A surface crowded with arginine and lysine poses a particular chemical problem: its side chains are long, flexible and well hydrated, and a binder must compensate for the water it displaces from them. The target here, a homeobox-leucine zipper protein from vascular plants (Tracheophyta), presents such a surface across helix and loop.

Target sequence, possibly a single domain of the protein: MLDGLEDKDSISIDEVEQNGDKKRRLSHNQVKALEKNFEVDNKLDPCKKVALAHELGLQPRQVAVWFQNRRARWKIKQLETDYNNLKANYESLRLNYGQLEQNKHSLTSEVIC

Starting design, a 90-residue minibinder: GELYVRVLDVRAGPEDEDGIITIRVELELEGREIRYTFEMDANDFDELRRNNPLLLFFISDQIAAFVRRLYGDRANVRIFFSASVLRALQ

Predicted starting complex, target first:
């Protein structure tokens, strides 16, 4: 298993600023409608994408990007859940190990005269 | 069986008229430099970049999906970010 990491002269991540005008960002009501539709069907075929965009006054591209991003956020949540479960299992193992060490100590003490 | 992807550069373009940001990623895969782009809703980008581990995961997920489109869904993809990219995302 290799964790070969090679530093590179790479670079700017931050948007410096550009036409930072937030025209056509999704409104609260548009997001609520998108969330409702995601709950029913988290994948969106092309025809439904266009229909939903028209209904909400959005471009089909805005709907497509939103659904893709929402699926990614859902995956992030699943990862957080798995991490928390693993952490809980680790803590349980730590406690069991500590008990085992105490039991070993007690047994050793009982044998020694 | 593992495919190793090195992320050499990550750049966010300006927010466009639809409130969407294009993320450009420069990858090294199998000795080749590949430019890959994907789109993010600007609100999501703003939220995720305040928590770098989440942004890194989001980017990694997009890269893995891209690589699996090229090599098949069963491809085992391991992604490495250069130190300079990691610092830039701080």
């Amino acid at each position: 298993m290799l964790d070969g990491l090679e530093d590179k002269d790479s670079i700017s991540i931050d948007e410096v600023e550009q036409n930072g005008d937030k025209k056509r960002r999704l409104s609260h009501n548009q997001v609520k409608a998108l969330e409702k539709n995601f709950e029913v069907d988290n994948k969106l075929d092309p025809c439904k994408k266009v229909a939903l965009a028209h209904e909400l006054g959005l471009q089909p591209r805005q709907v497509a990007v939103w659904f893709q991003n929402r699926r990614a956020r859902w995956k992030i949540k699943q990862l957080e859940t798995d991490y928390n479960n693993l952490k809980a299992n680790y803590e349980s193992l730590r406690l069991n190990y500590g008990q085992l060490e105490q039991n070993k100590h007690s047994l050793t003490s009982e044998v020694i005269c | 069986g593992e495919l190793y992807v090195r992320v050499l550069d990550v750049r966010a373009g300006p927010e466009d008229e639809d409130g969407i940001i294009t993320i450009r990623v420069e990858l090294e895969l199998e000795g080749r430099e590949i430019r890959y782009t994907f789109e993010m809703d600007a609100n999501d980008f703003d939220e995720l970049r305040r928590n770098n581990p989440l942004l890194l995961f989001f980017i990694s997920d997009q890269i893995a999906a891209f690589v699996r489109r090229l090599y098949g869904d069963r491809a085992n993809v391991r992604i490495f970010f250069s130190a300079s990219v990691l610092r830039a995302l701080q």

All structures and binding outcomes below are computational estimates, and none has been measured. Each mutant is made from the running best, initially the starting design. Substitutions are always in the binder, and target residues are labelled as such.

The first mutant combines two loop substitutions, G13K and G19Y. G13 has no consistent partner, while G19 grazes target K23, R24 and R25. Given this pair, the model would expect greatly diminished binding. The mutant cannot be placed reliably on the target. The loop may need glycine's flexibility or small size, but either substitution could be responsible.

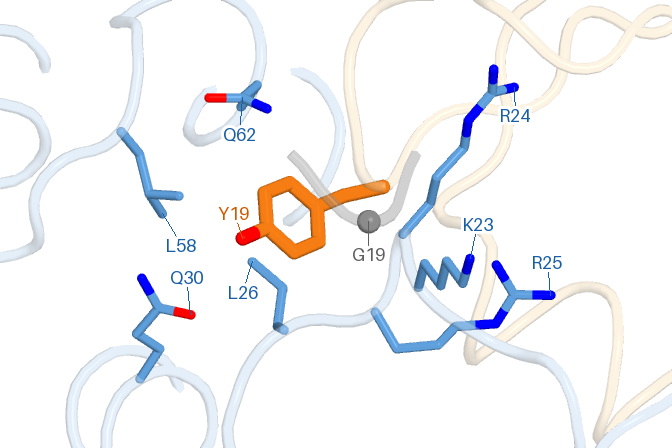
G19Y near target K23, R24, R25 and Q62, with the old side chain gray, the new one orange and target residues blue. Throughout, dashed lines are the polar contacts of just the one model drawn; the discussion ignores those that don't recur across predictions.

E17Q alters a loop residue that brushes target K23 and R24, and I20E replaces a strand 2 side chain resting against target R61, Q62 and V65. The change seems to hurt predicted binding severely. No dependable bound structure emerges. A plausible cause is that glutamate, despite the nearby arginine, is a poor replacement for isoleucine against nonpolar target V65.

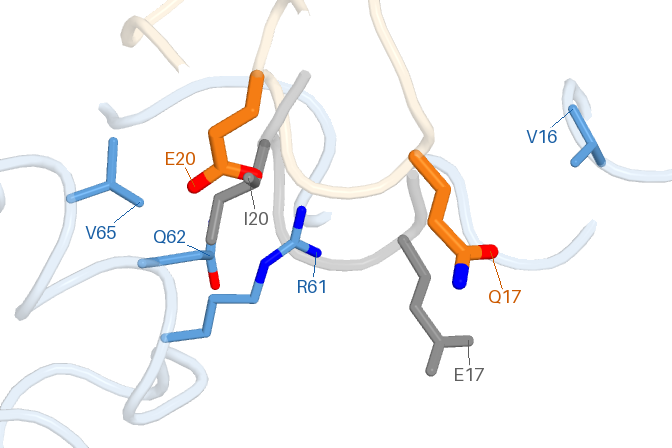
I20E and E17Q with target V16, R61, Q62 and V65.

L8T, at a strand 1 position without regular target contact, accompanies I20W, which replaces the isoleucine lying on target R61, Q62 and V65. In predicted binding, the advantage goes to the running best by a wide margin. The mutant's placement is uncertain. Tryptophan may be too bulky for this spot, although losing L8 could also disturb the binder's fold.

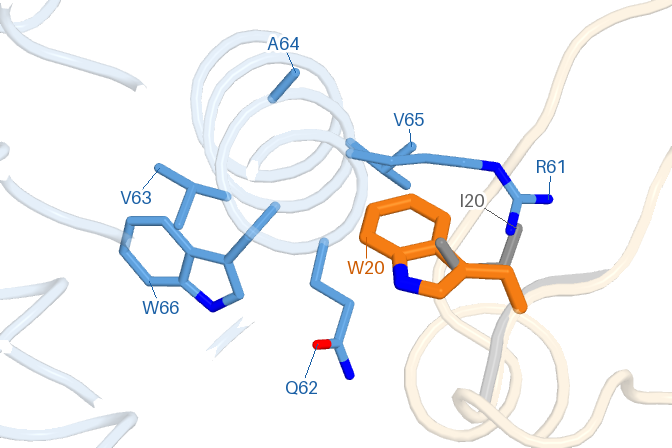
I20W, laid onto the earlier design's pose, with target R61, Q62, V65 and W66.

A12M and E17K alter peripheral positions: A12 on strand 1 skims target I13, and E17 skims target K23 and R24. Versus the running best, this variant is predicted to be about as good a binder, and it is not retained. M12 finds no lasting partner, K17 keeps the same faint contacts, and the binder shifts, losing the salt bridge from D18 to target R24. The tolerated charge reversal suggests that the side chain at position 17 contributes little.

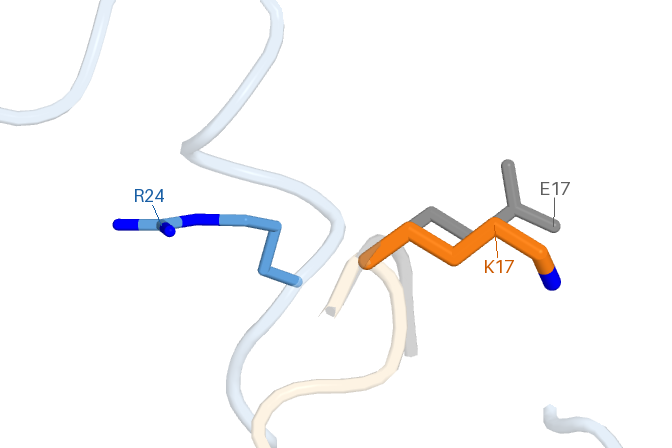
E17K beside target R24.

V10L and A12R both lie on strand 1, where V10 lightly touches target I11 and S12, and A12 target I13. Given these substitutions, the model would expect essentially unaltered binding, so the starting design stays. In a shifted pose, L10 rests on target I11 and forms a backbone-to-backbone hydrogen bond with it, while R12 grazes target I11, S12 and V16. Contact with this segment appears to offer little net benefit.

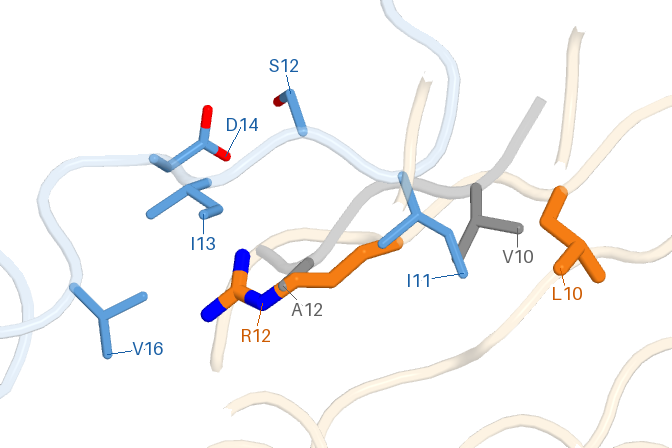
A12R and V10L with target I11, S12, I13 and V16.

E39G removes a strand 3 side chain that forms a salt bridge with target R61 and lies against target V65, while N43S shortens a helix 1 residue hydrogen-bonded to target R25. The change seems to hurt modelled binding. The binder moves, G39 makes a backbone hydrogen bond to target N69, and S43 scarcely reaches target R25. The new bond probably cannot repay the lost side-chain interactions.

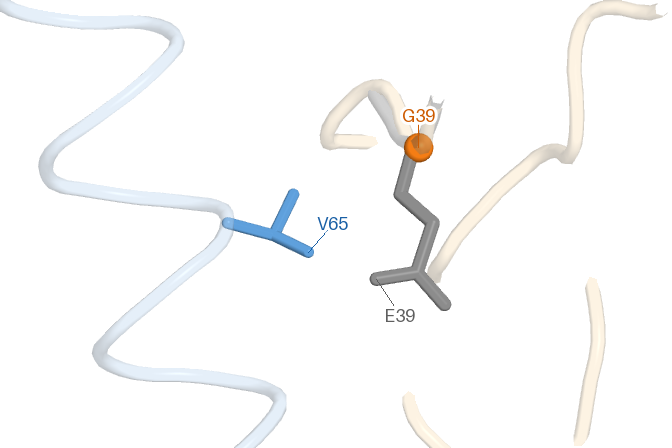
E39G near target V65, with the old binder laid onto the new pose.

E15K and E39Q replace glutamates that pair with target R25 and R61, respectively. The computed comparison heavily favors the running best. No trustworthy arrangement of the complex is found. Reversing one charge and neutralizing the other likely removes attraction to both arginines, though the two costs cannot be separated.

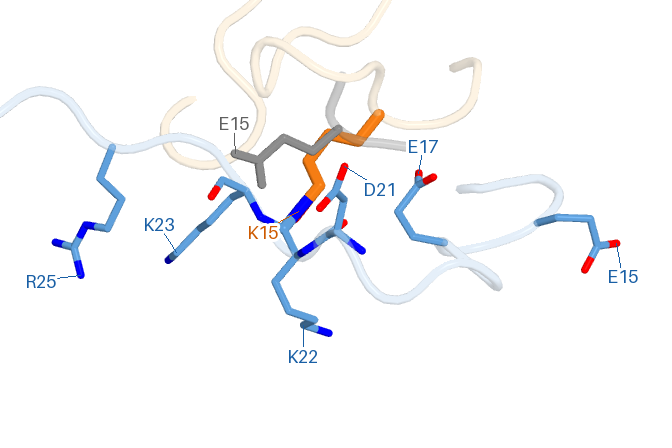
E15K with target D21, K22, K23 and R25.

L55F and D61E fall on helix 2, where L55 has no persistent target contact and D61 forms a salt bridge with target K75. Versus the running best, this variant is predicted to be the stronger binder, and both substitutions are carried forward. The pose adjusts, and E61 keeps the salt bridge while also packing against the lysine. Glutamate's extra methylene may supply useful reach, although F55, still without a target partner, could help indirectly.

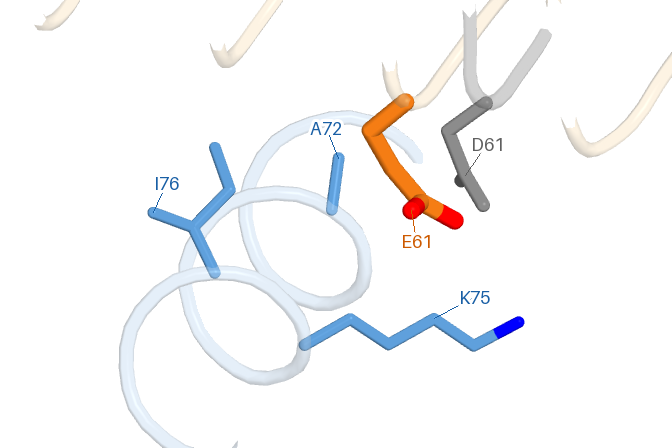
D61E with target A72, K75 and I76.

D16Y replaces a loop aspartate paired with target R61, and F58K replaces a helix 2 ring lying across target N69, A72, R73 and I76. Given both, the model would expect sharply diminished binding. The bound geometry is unresolved. The likely costs are a lost salt bridge and a positive charge introduced on a partly nonpolar patch beside an arginine.

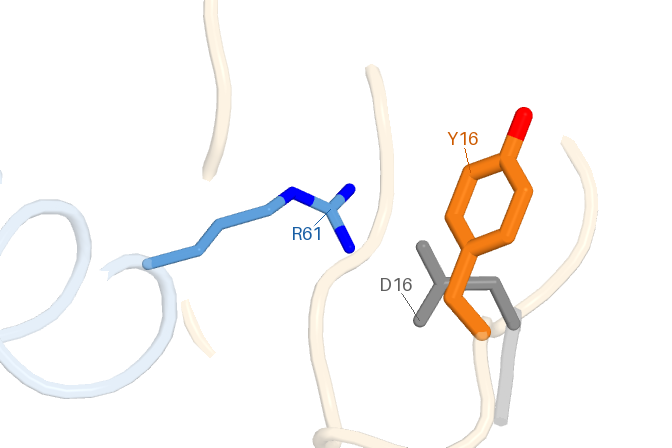
D16Y, laid onto the earlier design's pose, beside target R61.

E15R and E61N alter two acids: E15 leans on target K23 and pairs with target R25, while E61 pairs with target K75. The change seems to hurt predicted binding badly. The model settles on no reliable complex. Arginine at position 15 would face like charges, and asparagine cannot form a salt bridge, so weakened charge complementarity is a reasonable explanation.

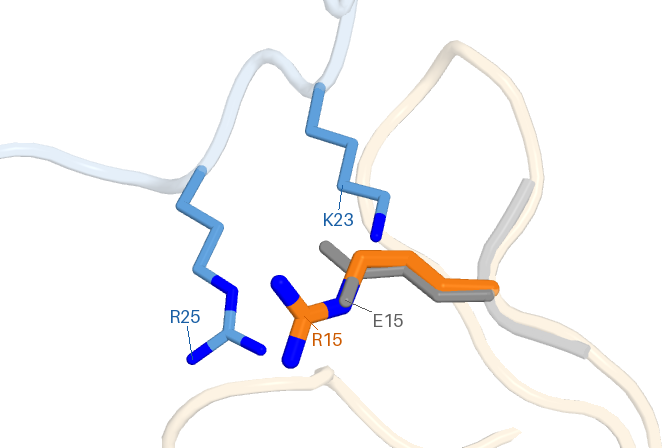
E15R, laid onto the earlier design's pose, with target K23 and R25.

D44E lengthens the helix 1 acid paired with target R73, and L54Y replaces a helix 2 residue with no stable target contact. In computed binding, the advantage goes to the variant, which becomes the running best. With some repositioning, E44 packs along target R73 while preserving the salt bridge, and Y54 reaches target I76. Either or both may help by adding packing without sacrificing charge.

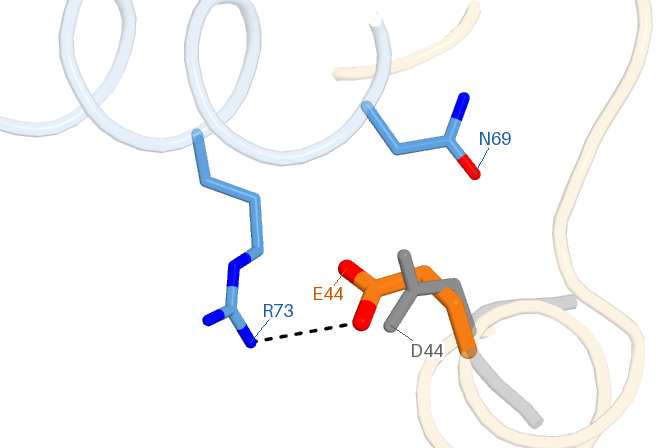
D44E with target N69 and R73.

D16E extends the loop acid that pairs with target R61, and F38M changes a strand 3 residue that does not regularly meet the target. Versus the running best, this variant is predicted to be much the weaker binder. E16 pairs with target R25 instead, and M38 remains unengaged. The salt bridges from E15 to target R25 and D18 to target R61 disappear, as does E61 packing against target A72. The longer acid may upset the loop's charge network, though M38 could also alter the fold.

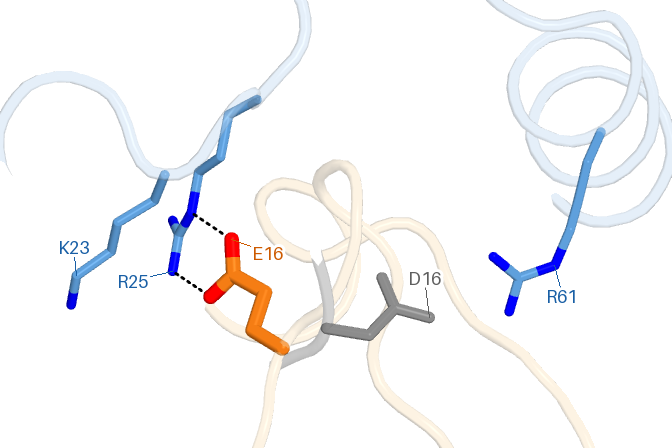
D16E with target K23, R25 and R61.

E44D restores aspartate where E44 packs and pairs with target R73, while F58H replaces the ring resting on target N69 and A72. Given this combination, the model would expect diminished binding. D44 keeps only the salt bridge, and H58 packs only against target N69. Both side chains are smaller than those they replace, so reduced packing probably accounts for the decline.

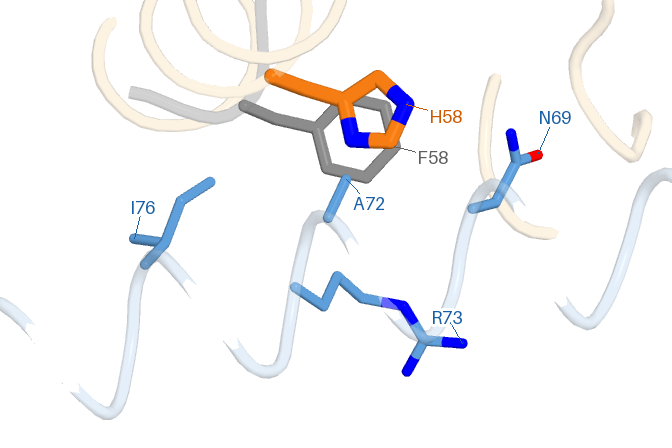
F58H with target N69, A72, R73 and I76.

D18E lengthens a loop residue that bridges target R24 and R61 and contacts target Q62, and E44W replaces the acid paired with target R73. The change seems to hurt computed binding greatly. E18 still touches target R24 and Q62 but forms neither salt bridge, while W44 spreads over target N69, A72, R73 and I76. The shifted binder gains backbone hydrogen bonds to target I11 and I13, yet loses the salt bridges of E15 and D16 and the bond from E39 to target N69. The added contacts apparently cannot replace the charge pairs.

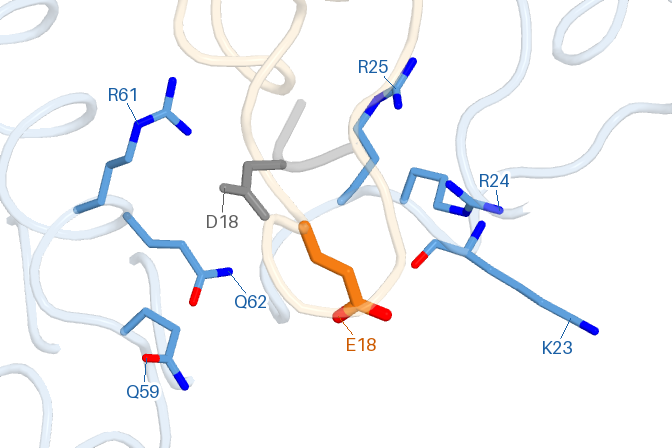
D18E with target R24, R25, R61 and Q62.

I20S and E44S put serine in place of the isoleucine on target R61, Q62 and V65 and the glutamate on target R73. The predicted advantage lies overwhelmingly with the running best. S20 only grazes target R61, and S44 rests against target N69. The binder moves, gaining contacts with target R73, L79 and E80 but losing others, including the D16 salt bridge to target R61. Serine is probably too small to fill either role.

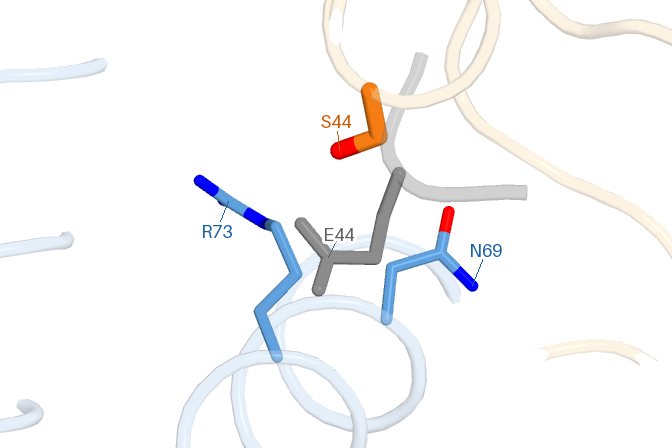
E44S with target N69 and R73.

D16V removes an acid paired with target R61, and F58W enlarges the ring on target N69 and A72. Versus the running best, this variant is expected to be a far weaker binder. V16 merely brushes target K23, while W58 keeps the ring's contacts and reaches target I76. In the altered pose Y54 hydrogen-bonds to target E80, but D18 loses its salt bridge to target R61, and I20 and E44 lose some packing. Disruption around target R61 is a likely cause, and the larger ring may contribute.

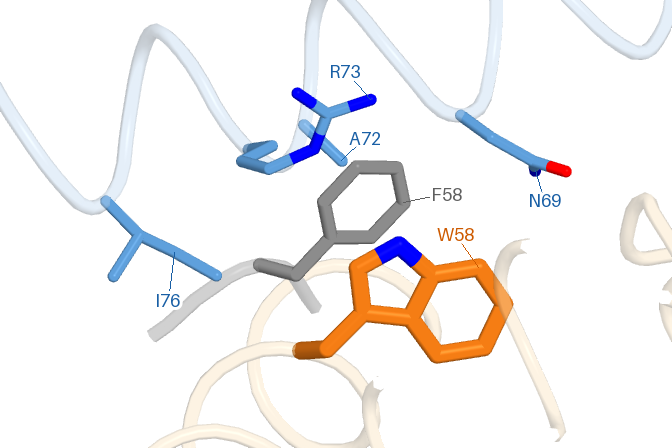
F58W with target N69, A72, R73 and I76.

E15A removes the loop's salt bridge to target R25, and Q62L replaces the binder's helix 2 glutamine, which hydrogen-bonds to target Q68. Given these substitutions, the model would expect drastically diminished binding. The predicted complex is too uncertain to assign contacts. The result fits a need for the acid at position 15, as with E15K and E15R, but a cost from leucine cannot be excluded.

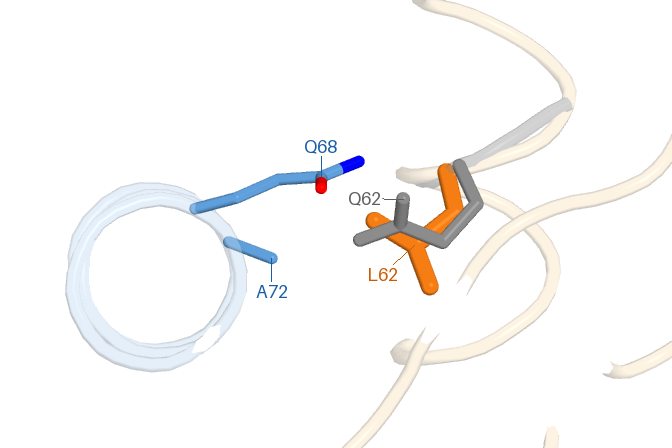
Q62L, laid onto the earlier design's pose, with target Q68 and A72.

D16M and E44R replace acids paired with target R61 and R73, respectively. The change seems to do great harm to predicted binding. M16 has no consistent partner, and R44 lies against target R73, bringing like charges together. Lost attraction at both sites is probably compounded by this repulsion.

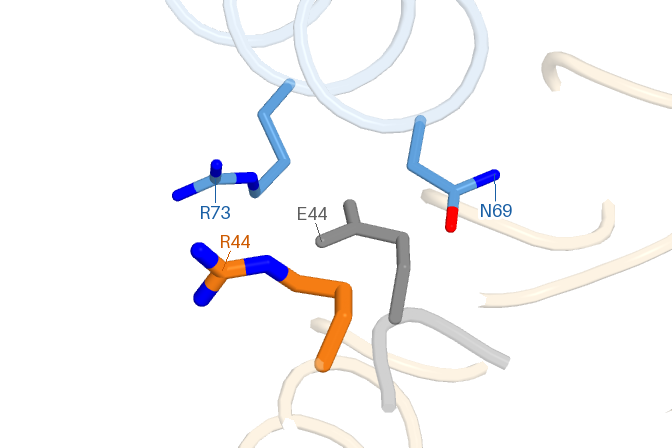
E44R with target N69 and R73.

Q62M replaces the binder glutamine hydrogen-bonded to target Q68, and L86K alters a helix 3 position with no sustained target contact. In predicted binding, the advantage goes to the variant, and both substitutions are kept. M62 packs against target Q68, while K86 finds no regular partner. Flexible methionine may gain more from packing than glutamine does from a hydrogen bond that competes with water, although an indirect effect of K86 remains possible.

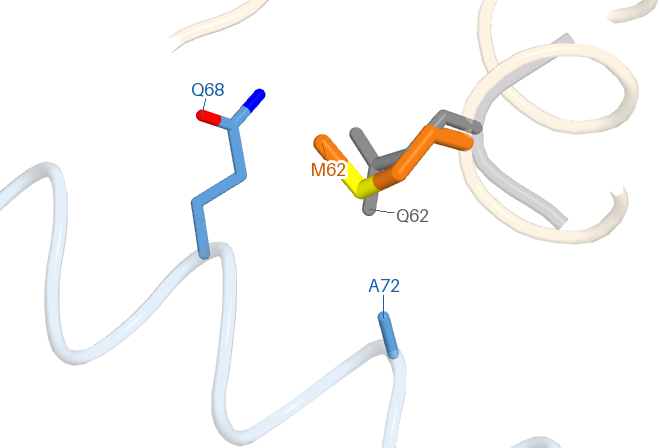
Q62M with target Q68 and A72.

This mutant is the best design overall, carrying D44E, L54Y, L55F, D61E, Q62M and L86K. Its interface is modelled with confidence, and its predicted binding is far better than that of the starting design.

Final sequence: GELYVRVLDVRAGPEDEDGIITIRVELELEGREIRYTFEMDANEFDELRRNNPYFLFFISEMIAAFVRRLYGDRANVRIFFSASVKRALQ

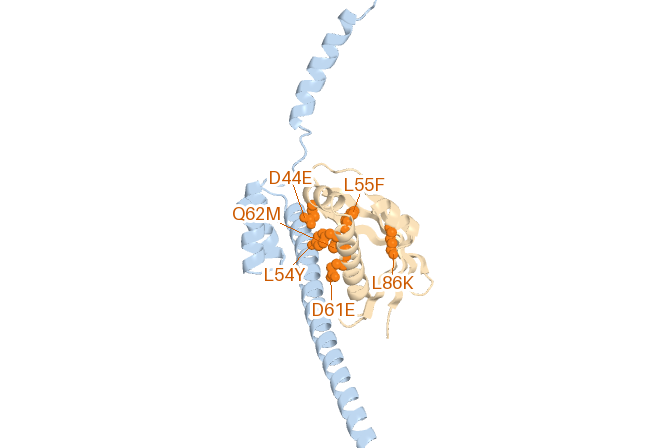
The whole final complex, with the target pale blue, the binder pale orange and side chains that differ from the start as orange spheres.

The predictions favor a binder that meets this target's basic residues with precisely placed acids. E15 and D46 pair with target R25, D18 with target R24, and D16, D18 and E39 with target R61. The preferred length appears to depend on location: aspartate at loop positions 16 and 18, and glutamate at helical positions 44 and 61, where it can lie along target R73 and K75. Because the substitutions come in pairs, these individual preferences remain inferences.

Alongside the charges, the predictions favor fitted nonpolar packing: isoleucine at position 20 against target V65, phenylalanine at 58 over target A72 and I76, aromatic Y54 and F57 around target I76, and methionine at 62 against target Q68. Positions 10, 12 and 17 appear more permissive. The changes to avoid are neutralizing or reversing the salt-bridging acids, lengthening the loop aspartates, placing polar or oversized side chains at 20 and 58, and adding contact area at the expense of the charge network around target R25 and R61.